An arginine on an exposed strand of 5-hydroxyisourate hydrolase sits at the centre of this binding site, with acidic side chains and a small nonpolar patch nearby. This bacterial enzyme is the target, and the binder is a nanobody. All structures and outcomes here come from computer prediction, and none is measured.

Target sequence: MSTSPITTHVLDTSRGRPAEGVPVVLERLEDSGEAVVLGRGETDADGRLRDLLPPEPRPKPGTYRITFDTGAYFAAHGTTGFYPSVAITFHLRAPEEHHHVPLLLNPYGFSTYRGS

Starting nanobody: EVQVVESGGGLVQPGGSLRLSCAASGFTYGISSQDVGWYRQAPGNQHERVAIIYIGTSTRYPDSVKGRFTISRDNAKNTGYLQMNSLKSEDTAVYYCATTRWRRAFSPTTYWGQGTQVTVSS

Co-folded model of the target and the binder:
């Protein structure tokens, strides 16, 4: 029912498994230099966060930042990791389009891309 | 001054239902701009989070209450709710509401209520 217009998926590539329980913050970066928190959540058992924002209203165009508390994730697994957090800043230009921003994560590396 | 006040606790038989309320006041930004969590503590136990609704719409529940408890909020009334159905004796506890404000950083401010007693007994 409530599919967020902005979603993510976290895969723990060191374990070859979804990363469950990763805390997430979504912010919009205002032209004033302020960051406004729009949504929070945690990844589910599939490593996904599907309900970060309500489906309406659609997010306004602008610059957004999604931040993953990777430190909390590694600590919960007893793993020492290089990243206390990972923040990904991206443009949202077409509010009607879905924006999927996944994270491929291991203790000493990560990758991201615009998914679908 | 910022205040968080729970209400709606009481005595209920097993299988019954209760709706807890979490009234927030004294801040200008509204409860939909905060994480709202419900926690419980039975005598001799540590606090357990039984529901959270994050800024936005994301919710999380532990397996012990999933499918029985539903968290929600009403921005117009600045009030969070916990609907508890199919109550069991092990749900007996003091229930606390906590609201967490997030600004630009990972340094959140959490406000706790004083608690409301829920007793499930035949």
């Amino acid at each position: 029912m409530s599919t967020s217009p902005i979603t993510t998926h976290v895969l723990d590539t060191s374990r070859g498994r979804p990363a469950e329980g990763v805390p997430v913050v979504l912010e919009r970066l205002e032209d004033s230099g302020e960051a406004v928190v729009l949504g929070r959540g945690e990844t589910d058992a599939d490593g996904r966060l599907r309900d970060l924002l309500p489906p309406e209203p659609r997010p306004k165009p602008g610059t957004y930042r999604i931040t993953f508390d990777t430190g909390a994730y590694f600590a919960a697994h007893g793993t020492t990791g290089f990243y206390p957090s990972v923040a990904i800043t991206f443009h949202l230009r077409a509010p009607e389009e879905h924006h999927h921003v996944p994270l491929l994560l291991n203790p000493y590396g990560f990758s991201t891309y615009r998914g679908s | 001054e910022v205040q968080v006040v729970e209400s709606g606790g009481g005595l209920v038989q097993p299988g019954g239902s209760l709706r807890l309320s979490c009234a927030a006041s004294g801040f200008t930004y509204g409860i939909s701009s905060q994480d709202v969590g419900w926690y419980r503590q039975a005598p001799g136990n540590q606090h357990e989070r039984v529901a959270i609704i994050y800024i936005g719409t994301s919710t999380r529940y532990p397996d012990s209450v999933k499918g029985r408890f539903t968290i929600s909020r009403d921005n117009a009334k600045n009030t969070g709710y916990l609907q508890m159905n199919s109550l069991k004796s092990e749900d007996t506890a003091v229930y606390y509401c906590a609201t967490t404000r997030w600004r630009r950083a990972f340094s959140p401010t959490t406000y706790w209520g004083q608690g409301t007693q829920v007793t499930v007994s035949s």

Residues are numbered sequentially along each chain, without an antibody scheme. In the starting model, the nanobody's CDR2 lies along the strand carrying target Arg40 and Glu42 and reaches the loop around target Asp51. CDR1 offers Arg40 a salt bridge, while CDR3 covers target Val25 and Thr67. Each trial makes one or two swaps in the current lead, initially the starting nanobody.

Problem: What happens when Ser58→Tyr in CDR2 is combined with Trp102→Gln in CDR3?

Solution: The pair ranks far worse. Binder Ser58 hydrogen-bonds to target Asp51 and binder Trp102 rests against target Arg40, but the variant has no reliable placement. Crowding at 58 or lost packing at 102 could be responsible.

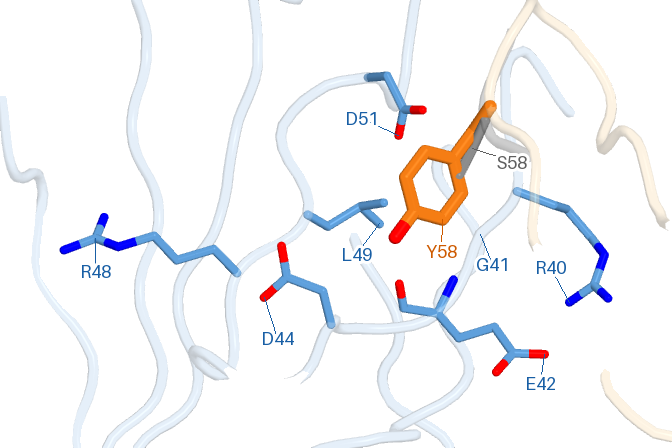
Ser58→Tyr laid onto the earlier pose, with the old side chain gray, the new one orange, and target residues including Leu49 and Asp51 blue. These views use one predicted model apiece and draw its polar contacts as dashes; the discussion ignores those that don't recur across predictions.

Problem: How does Gly56→Trp in CDR2 fare?

Solution: It brings a large predicted loss. The glycine only grazes target Leu38, Gly39 and Leu52, and with tryptophan no convincing complex forms. The loop may need glycine's small size or its backbone freedom.

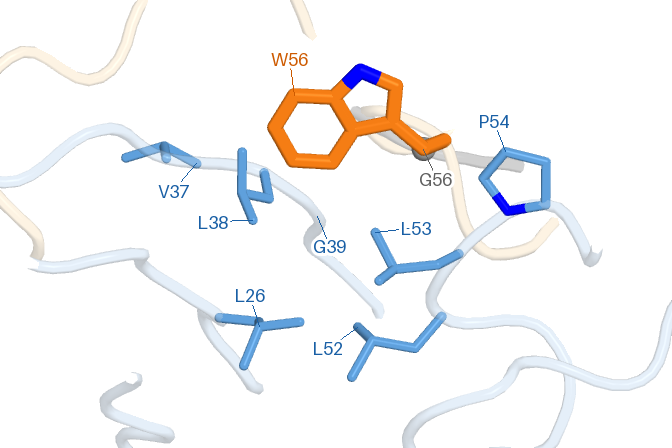
Gly56→Trp overlaid on the earlier pose near target Leu38, Gly39 and Leu52.

Problem: What does Ser58→Glu do?

Solution: The modelled interface deteriorates sharply. Serine's partner is target Asp51, so glutamate would put a longer, negative side chain beside another acid. Repulsion is plausible, though the variant's position is too uncertain to show it.

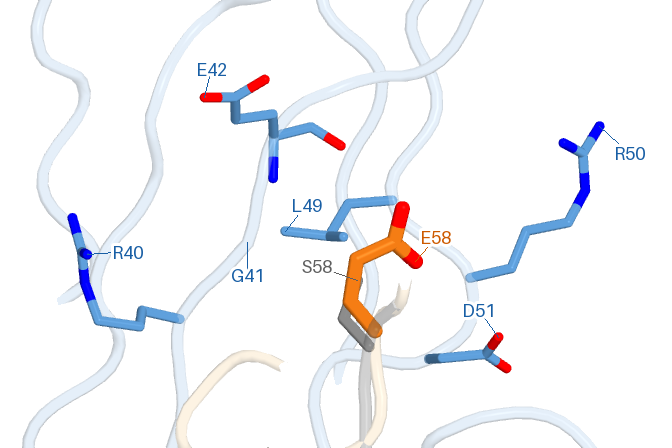
Ser58→Glu with target Arg40, Glu42, Leu49 and Asp51.

Problem: How does Tyr54→Lys in CDR2 compare?

Solution: This variant is expected to be a much weaker binder. Tyrosine lies across target Arg40, Gly41 and Glu42 and hydrogen-bonds to the glutamate. Lysine yields no dependable docking, perhaps because it lacks a flat ring and brings positive charge close to Arg40.

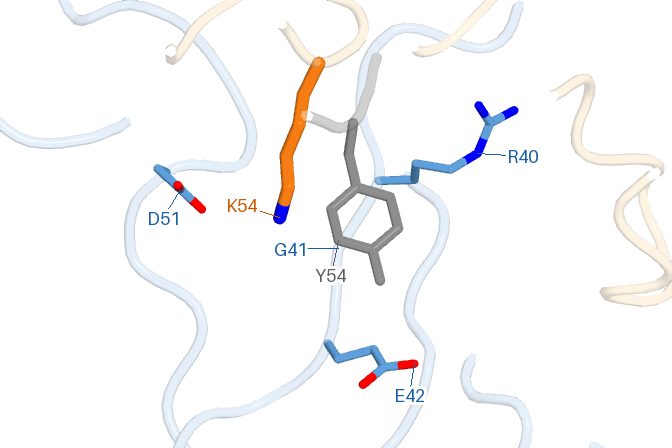
Tyr54→Lys beside target Arg40, Gly41, Glu42 and Asp51.

Problem: What about Arg60→Glu in CDR2 together with Trp102→Tyr?

Solution: They come out far behind in the prediction. Binder Arg60 forms salt bridges with target Glu20 and Glu42, so reversing its charge probably turns attraction into repulsion. The ring against target Arg40 shrinks too, and either swap could explain why the nanobody no longer settles into place.

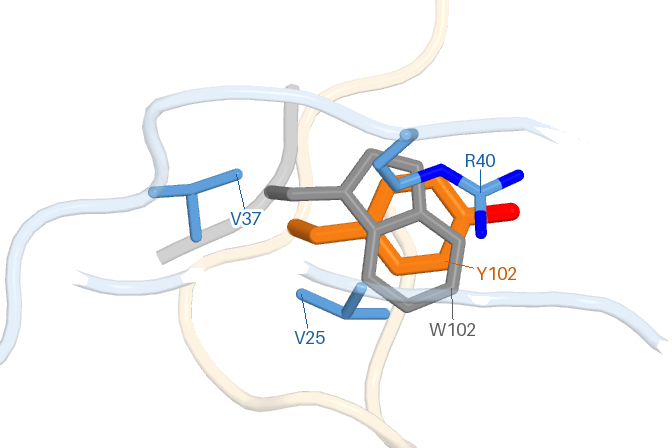
Trp102→Tyr superimposed on the earlier pose with target Val25, Val37 and Arg40.

Problem: Where does Ser58→His rank?

Solution: It ranks worse. Histidine touches target Gly41, Leu49 and Asp51, and hydrogen-bonds to Asp51 and the backbone of Glu42. However, the backbone-to-backbone bond with Asp51 disappears, and binder Phe106 leaves target Thr67. The extra contacts seem to come at the expense of the overall fit.

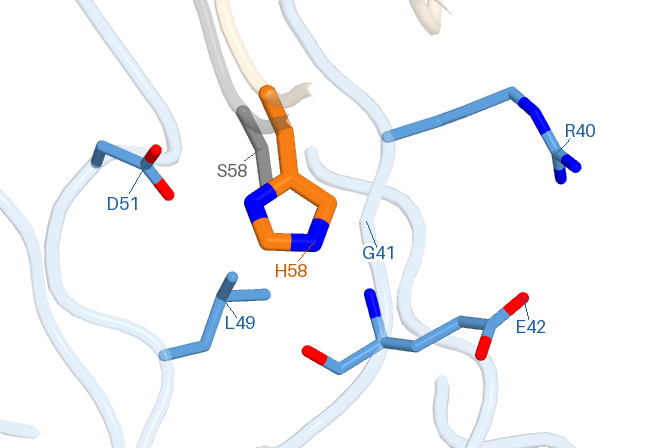
Ser58→His among target Gly41, Glu42, Leu49 and Asp51.

Problem: What is the effect of Tyr54→Phe?

Solution: The modelled interface improves, and this becomes the current lead. Phenylalanine keeps the packing across target Arg40, Gly41 and Glu42 while giving up the hydrogen bond to Glu42. A hydroxyl must shed water to enter an interface, and here its bond may not repay that cost.

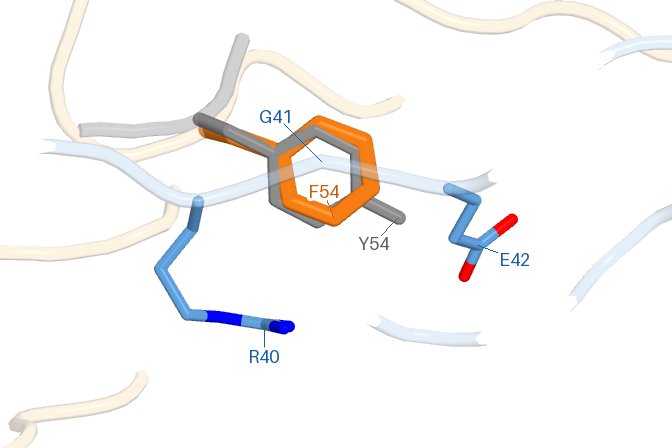
Tyr54→Phe against target Arg40, Gly41 and Glu42.

Problem: And Phe54→Ser at the same position?

Solution: The result is a large predicted loss. Serine is too short to replace the ring's coverage of target Arg40 through Glu42, and no trustworthy arrangement emerges. As with lysine, the missing aromatic surface is a likely cause.

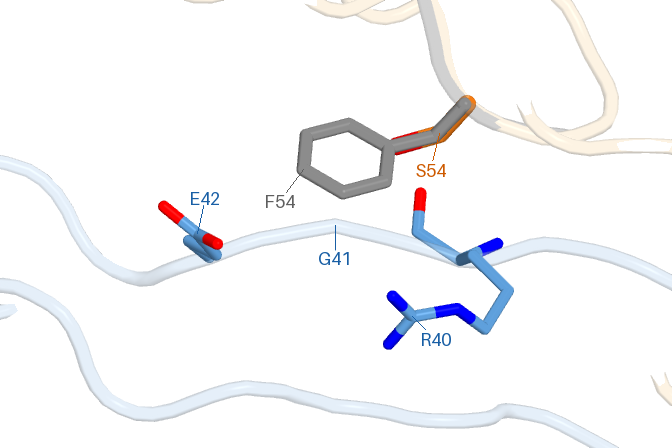
Phe54→Ser laid onto the earlier pose beside target Arg40, Gly41 and Glu42.

Problem: How does CDR3 respond to Ala105→Gln?

Solution: The design ranks far worse. Alanine's methyl group sits against target Val25 and Thr67, whereas the glutamine variant cannot be placed with confidence. A long polar side chain probably fits this close contact poorly.

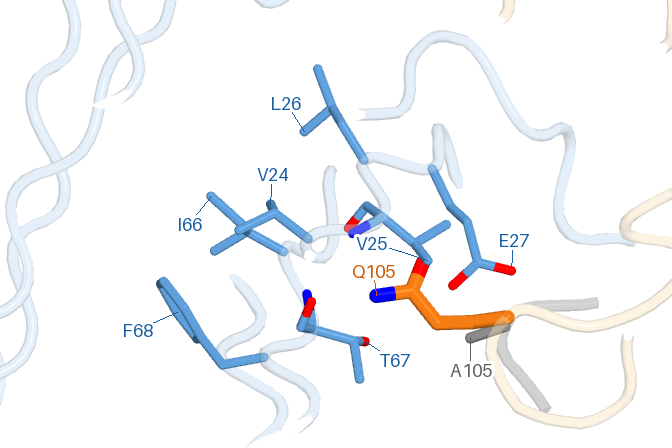
Ala105→Gln overlaid on the earlier pose near target Val25, Glu27 and Thr67.

Problem: What follows from Asp35→Gln in CDR1?

Solution: Binding is expected to be much weaker. The aspartate touches target Arg40 and forms a salt bridge with it. Glutamine can hydrogen-bond but carries no charge, and the lack of a well-defined complex suggests that the charge pairing matters.

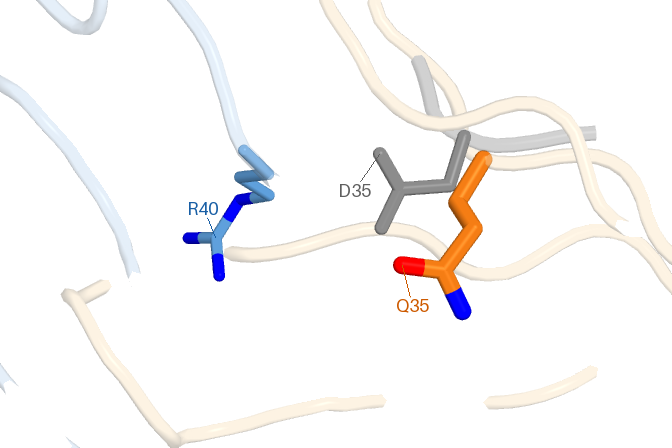
Asp35→Gln with target Arg40.

Problem: How does Gly56→Gln compare with the current lead?

Solution: It comes out behind in the prediction. Where glycine skims the surface, glutamine hydrogen-bonds to the backbone of target Leu38 and leans on Leu53 and Pro54. Meanwhile, binder Ile55 loses its backbone bond to target Arg40, and binder Arg60 changes partners. A side chain at 56 may disturb the neighbouring backbone, which would also fit the tryptophan result.

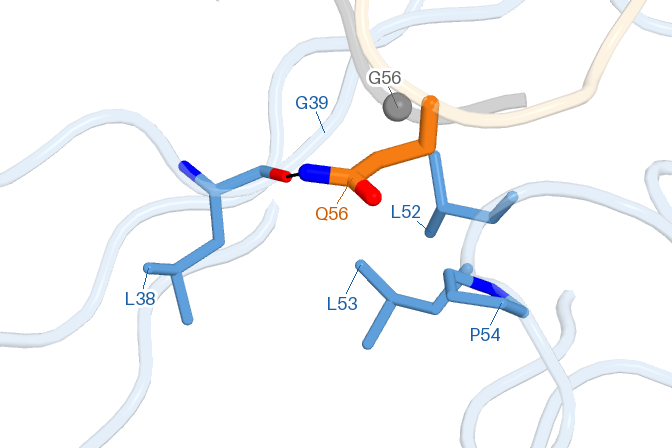
Gly56→Gln near target Leu38, Leu53 and Pro54.

Problem: What do Gln34→Leu in CDR1 and Ser58→Ala do together?

Solution: They give a predicted gain, and both join the current lead. Neither residue at 34 makes lasting contact with the target. Ala58 drops serine's side-chain hydrogen bond to target Asp51 but keeps the backbone bond and packing. Binder Arg60 trades target Glu20 and the Thr43 backbone for Asp51 and the Glu42 backbone. Alanine may free Asp51 for that salt bridge, but neither swap can be credited alone.

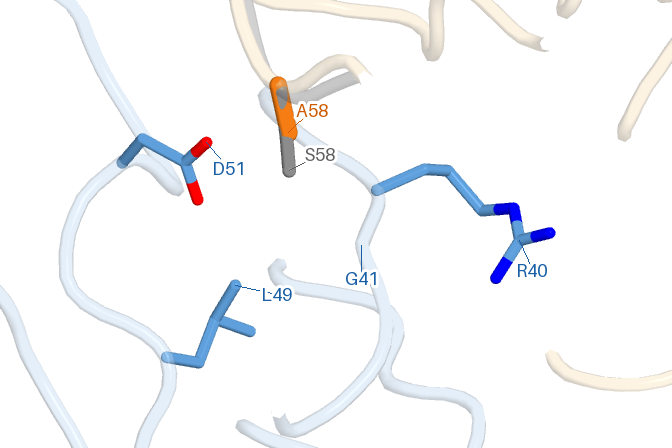
Ser58→Ala with target Arg40, Gly41, Leu49 and Asp51.

Problem: What comes of Phe106→Ser in CDR3?

Solution: The modelled interface deteriorates badly. In the current lead, this ring covers target Thr67 and Ser85, and with serine the binding mode becomes uncertain. A broad side chain seems useful even against these small polar residues.

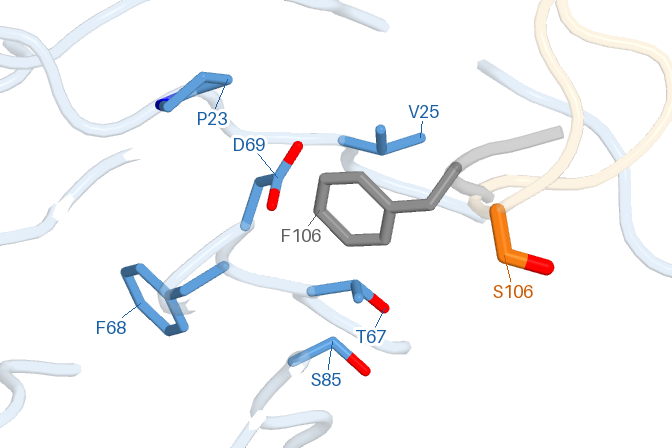
Phe106→Ser superimposed on the earlier pose near target Val25, Thr67 and Ser85.

Problem: How do Ile55→Thr in CDR2 and Trp102→Met fare as a pair?

Solution: They rank far worse. Both original side chains press against target Val37 and Arg40, and the tryptophan also reaches Val25. The variant finds no clear position, possibly because both swaps reduce the nonpolar cover over this patch. Their separate effects are unknown.

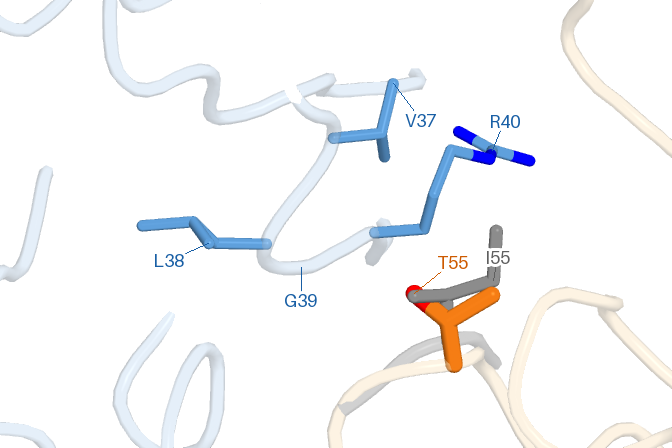
Ile55→Thr laid onto the earlier pose along target Val37 through Arg40.

Problem: What happens with Phe54→Tyr plus Thr57→Ser in CDR2?

Solution: The combination is expected to be a weaker binder. Tyrosine keeps the ring packing and restores the hydrogen bond to target Glu42. Serine, like threonine, bonds to the backbone of target Asp51 and touches Pro54. The contacts alone do not explain the decline, though it agrees with the earlier preference for phenylalanine.

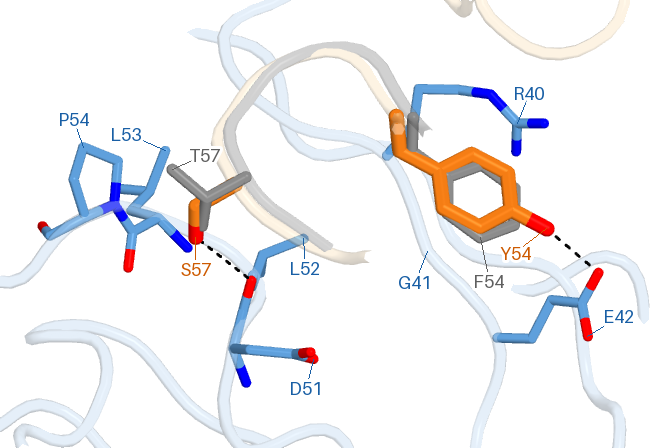
Phe54→Tyr and Thr57→Ser with target Arg40, Glu42, Asp51 and Pro54.

Problem: Where do Arg60→Tyr and Trp102→Asn leave the design?

Solution: It falls far behind in the prediction. Tyrosine cannot reproduce arginine's salt bridge with target Asp51, and asparagine offers little of tryptophan's surface for target Val25, Val37 and Arg40. No reliable complex results, and either swap might be enough to cause that.

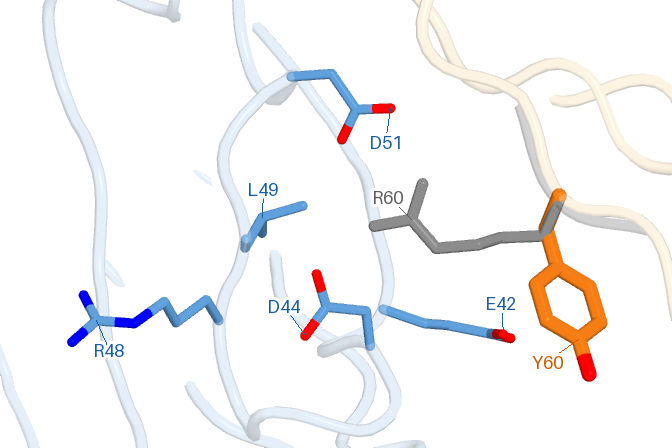
Arg60→Tyr overlaid on the earlier pose near target Glu42 and Asp51.

Problem: What does Ala58→Leu change?

Solution: It causes a large predicted loss. Alanine sits against target Asp51, backbone bonded to backbone, while leucine only brushes Arg40, Gly41, Leu49 and Asp51. The nanobody shifts, and its Thr57 comes away from target Pro54. As with histidine and glutamate, there may be too little room.

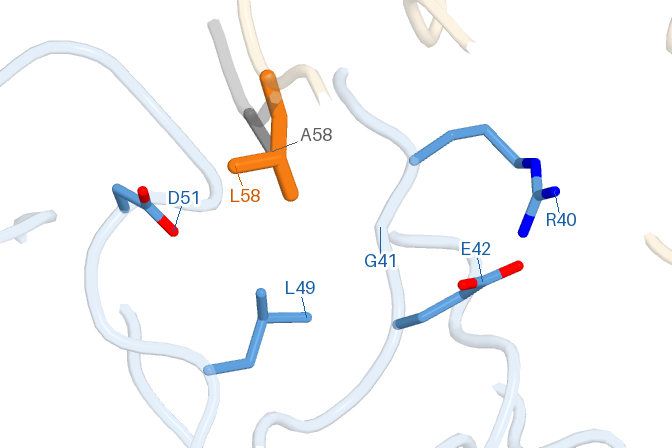
Ala58→Leu among target Arg40, Gly41, Leu49 and Asp51.

Problem: How does Ser107→Asp in CDR3 fare?

Solution: It comes out ahead in the prediction and is carried into the current lead. Neither side chain holds a consistent contact with the target, so direct interactions do not explain the gain. An effect on loop shape or overall charge is possible.

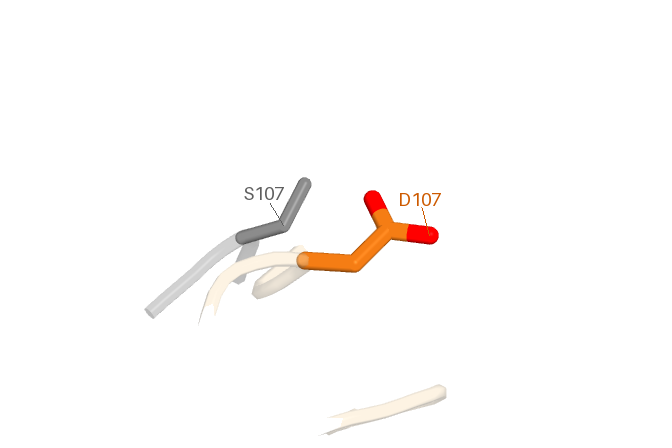
Ser107→Asp, with no target residue near enough to be drawn.

Problem: What does Phe54→Tyr do by itself in this background?

Solution: It ranks worse. The hydrogen bond to target Glu42 returns, and binder Arg60 gains contact with that glutamate. But binder Ile55 loses its packing against target Arg40, and binder Trp102 lifts off target Val25 and Val37. Accommodating the hydroxyl may cost more than its bond provides.

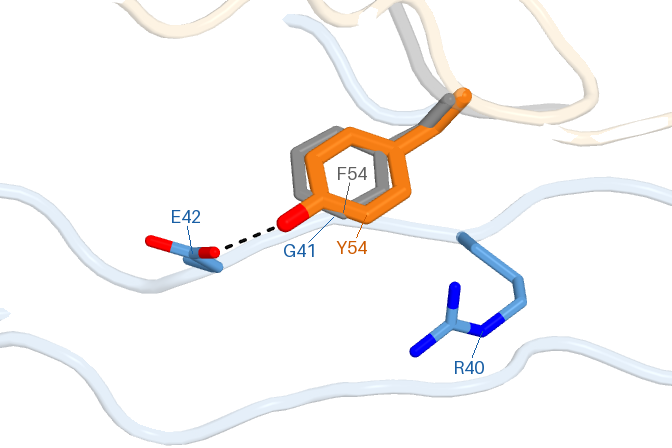
Phe54→Tyr beside target Arg40, Gly41 and Glu42.

The best design overall carries Gln34→Leu, Tyr54→Phe, Ser58→Ala and Ser107→Asp. It ranks far better than the start, and its interface is predicted with confidence.

Final nanobody: EVQVVESGGGLVQPGGSLRLSCAASGFTYGISSLDVGWYRQAPGNQHERVAIIFIGTATRYPDSVKGRFTISRDNAKNTGYLQMNSLKSEDTAVYYCATTRWRRAFDPTTYWGQGTQVTVSS

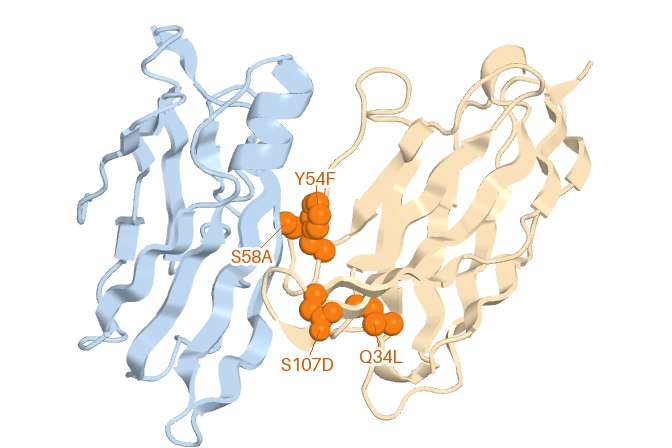
The whole final complex, with the target pale blue, the binder pale orange, and side chains that differ from the start as orange spheres.

Against this target, the predictions favor a binder that surrounds Arg40. That means an acid at binder position 35 and an aromatic ring at 54, preferably phenylalanine. Binder Ile55 adds a backbone bond and joins Trp102 in covering the adjacent nonpolar patch. Positive charge faces the target's acids, with binder Arg49 in the framework pairing with Glu42 and binder Arg60 with Asp51. The evidence is less direct for Ile55, Arg60 and Trp102, which change only in pairs, and Arg49 is untested.

The predictions also favor small residues where the chains come close: glycine at binder position 56, alanine or serine at 58, and alanine at 105, next to a broad Phe106 ring over target Thr67 and Ser85. Away from the contacts, aspartate is preferred to serine at 107. The things to avoid are bulk at the tight positions, loss of aromatic surface, like charges facing each other, and new side-chain contacts that displace backbone hydrogen bonds.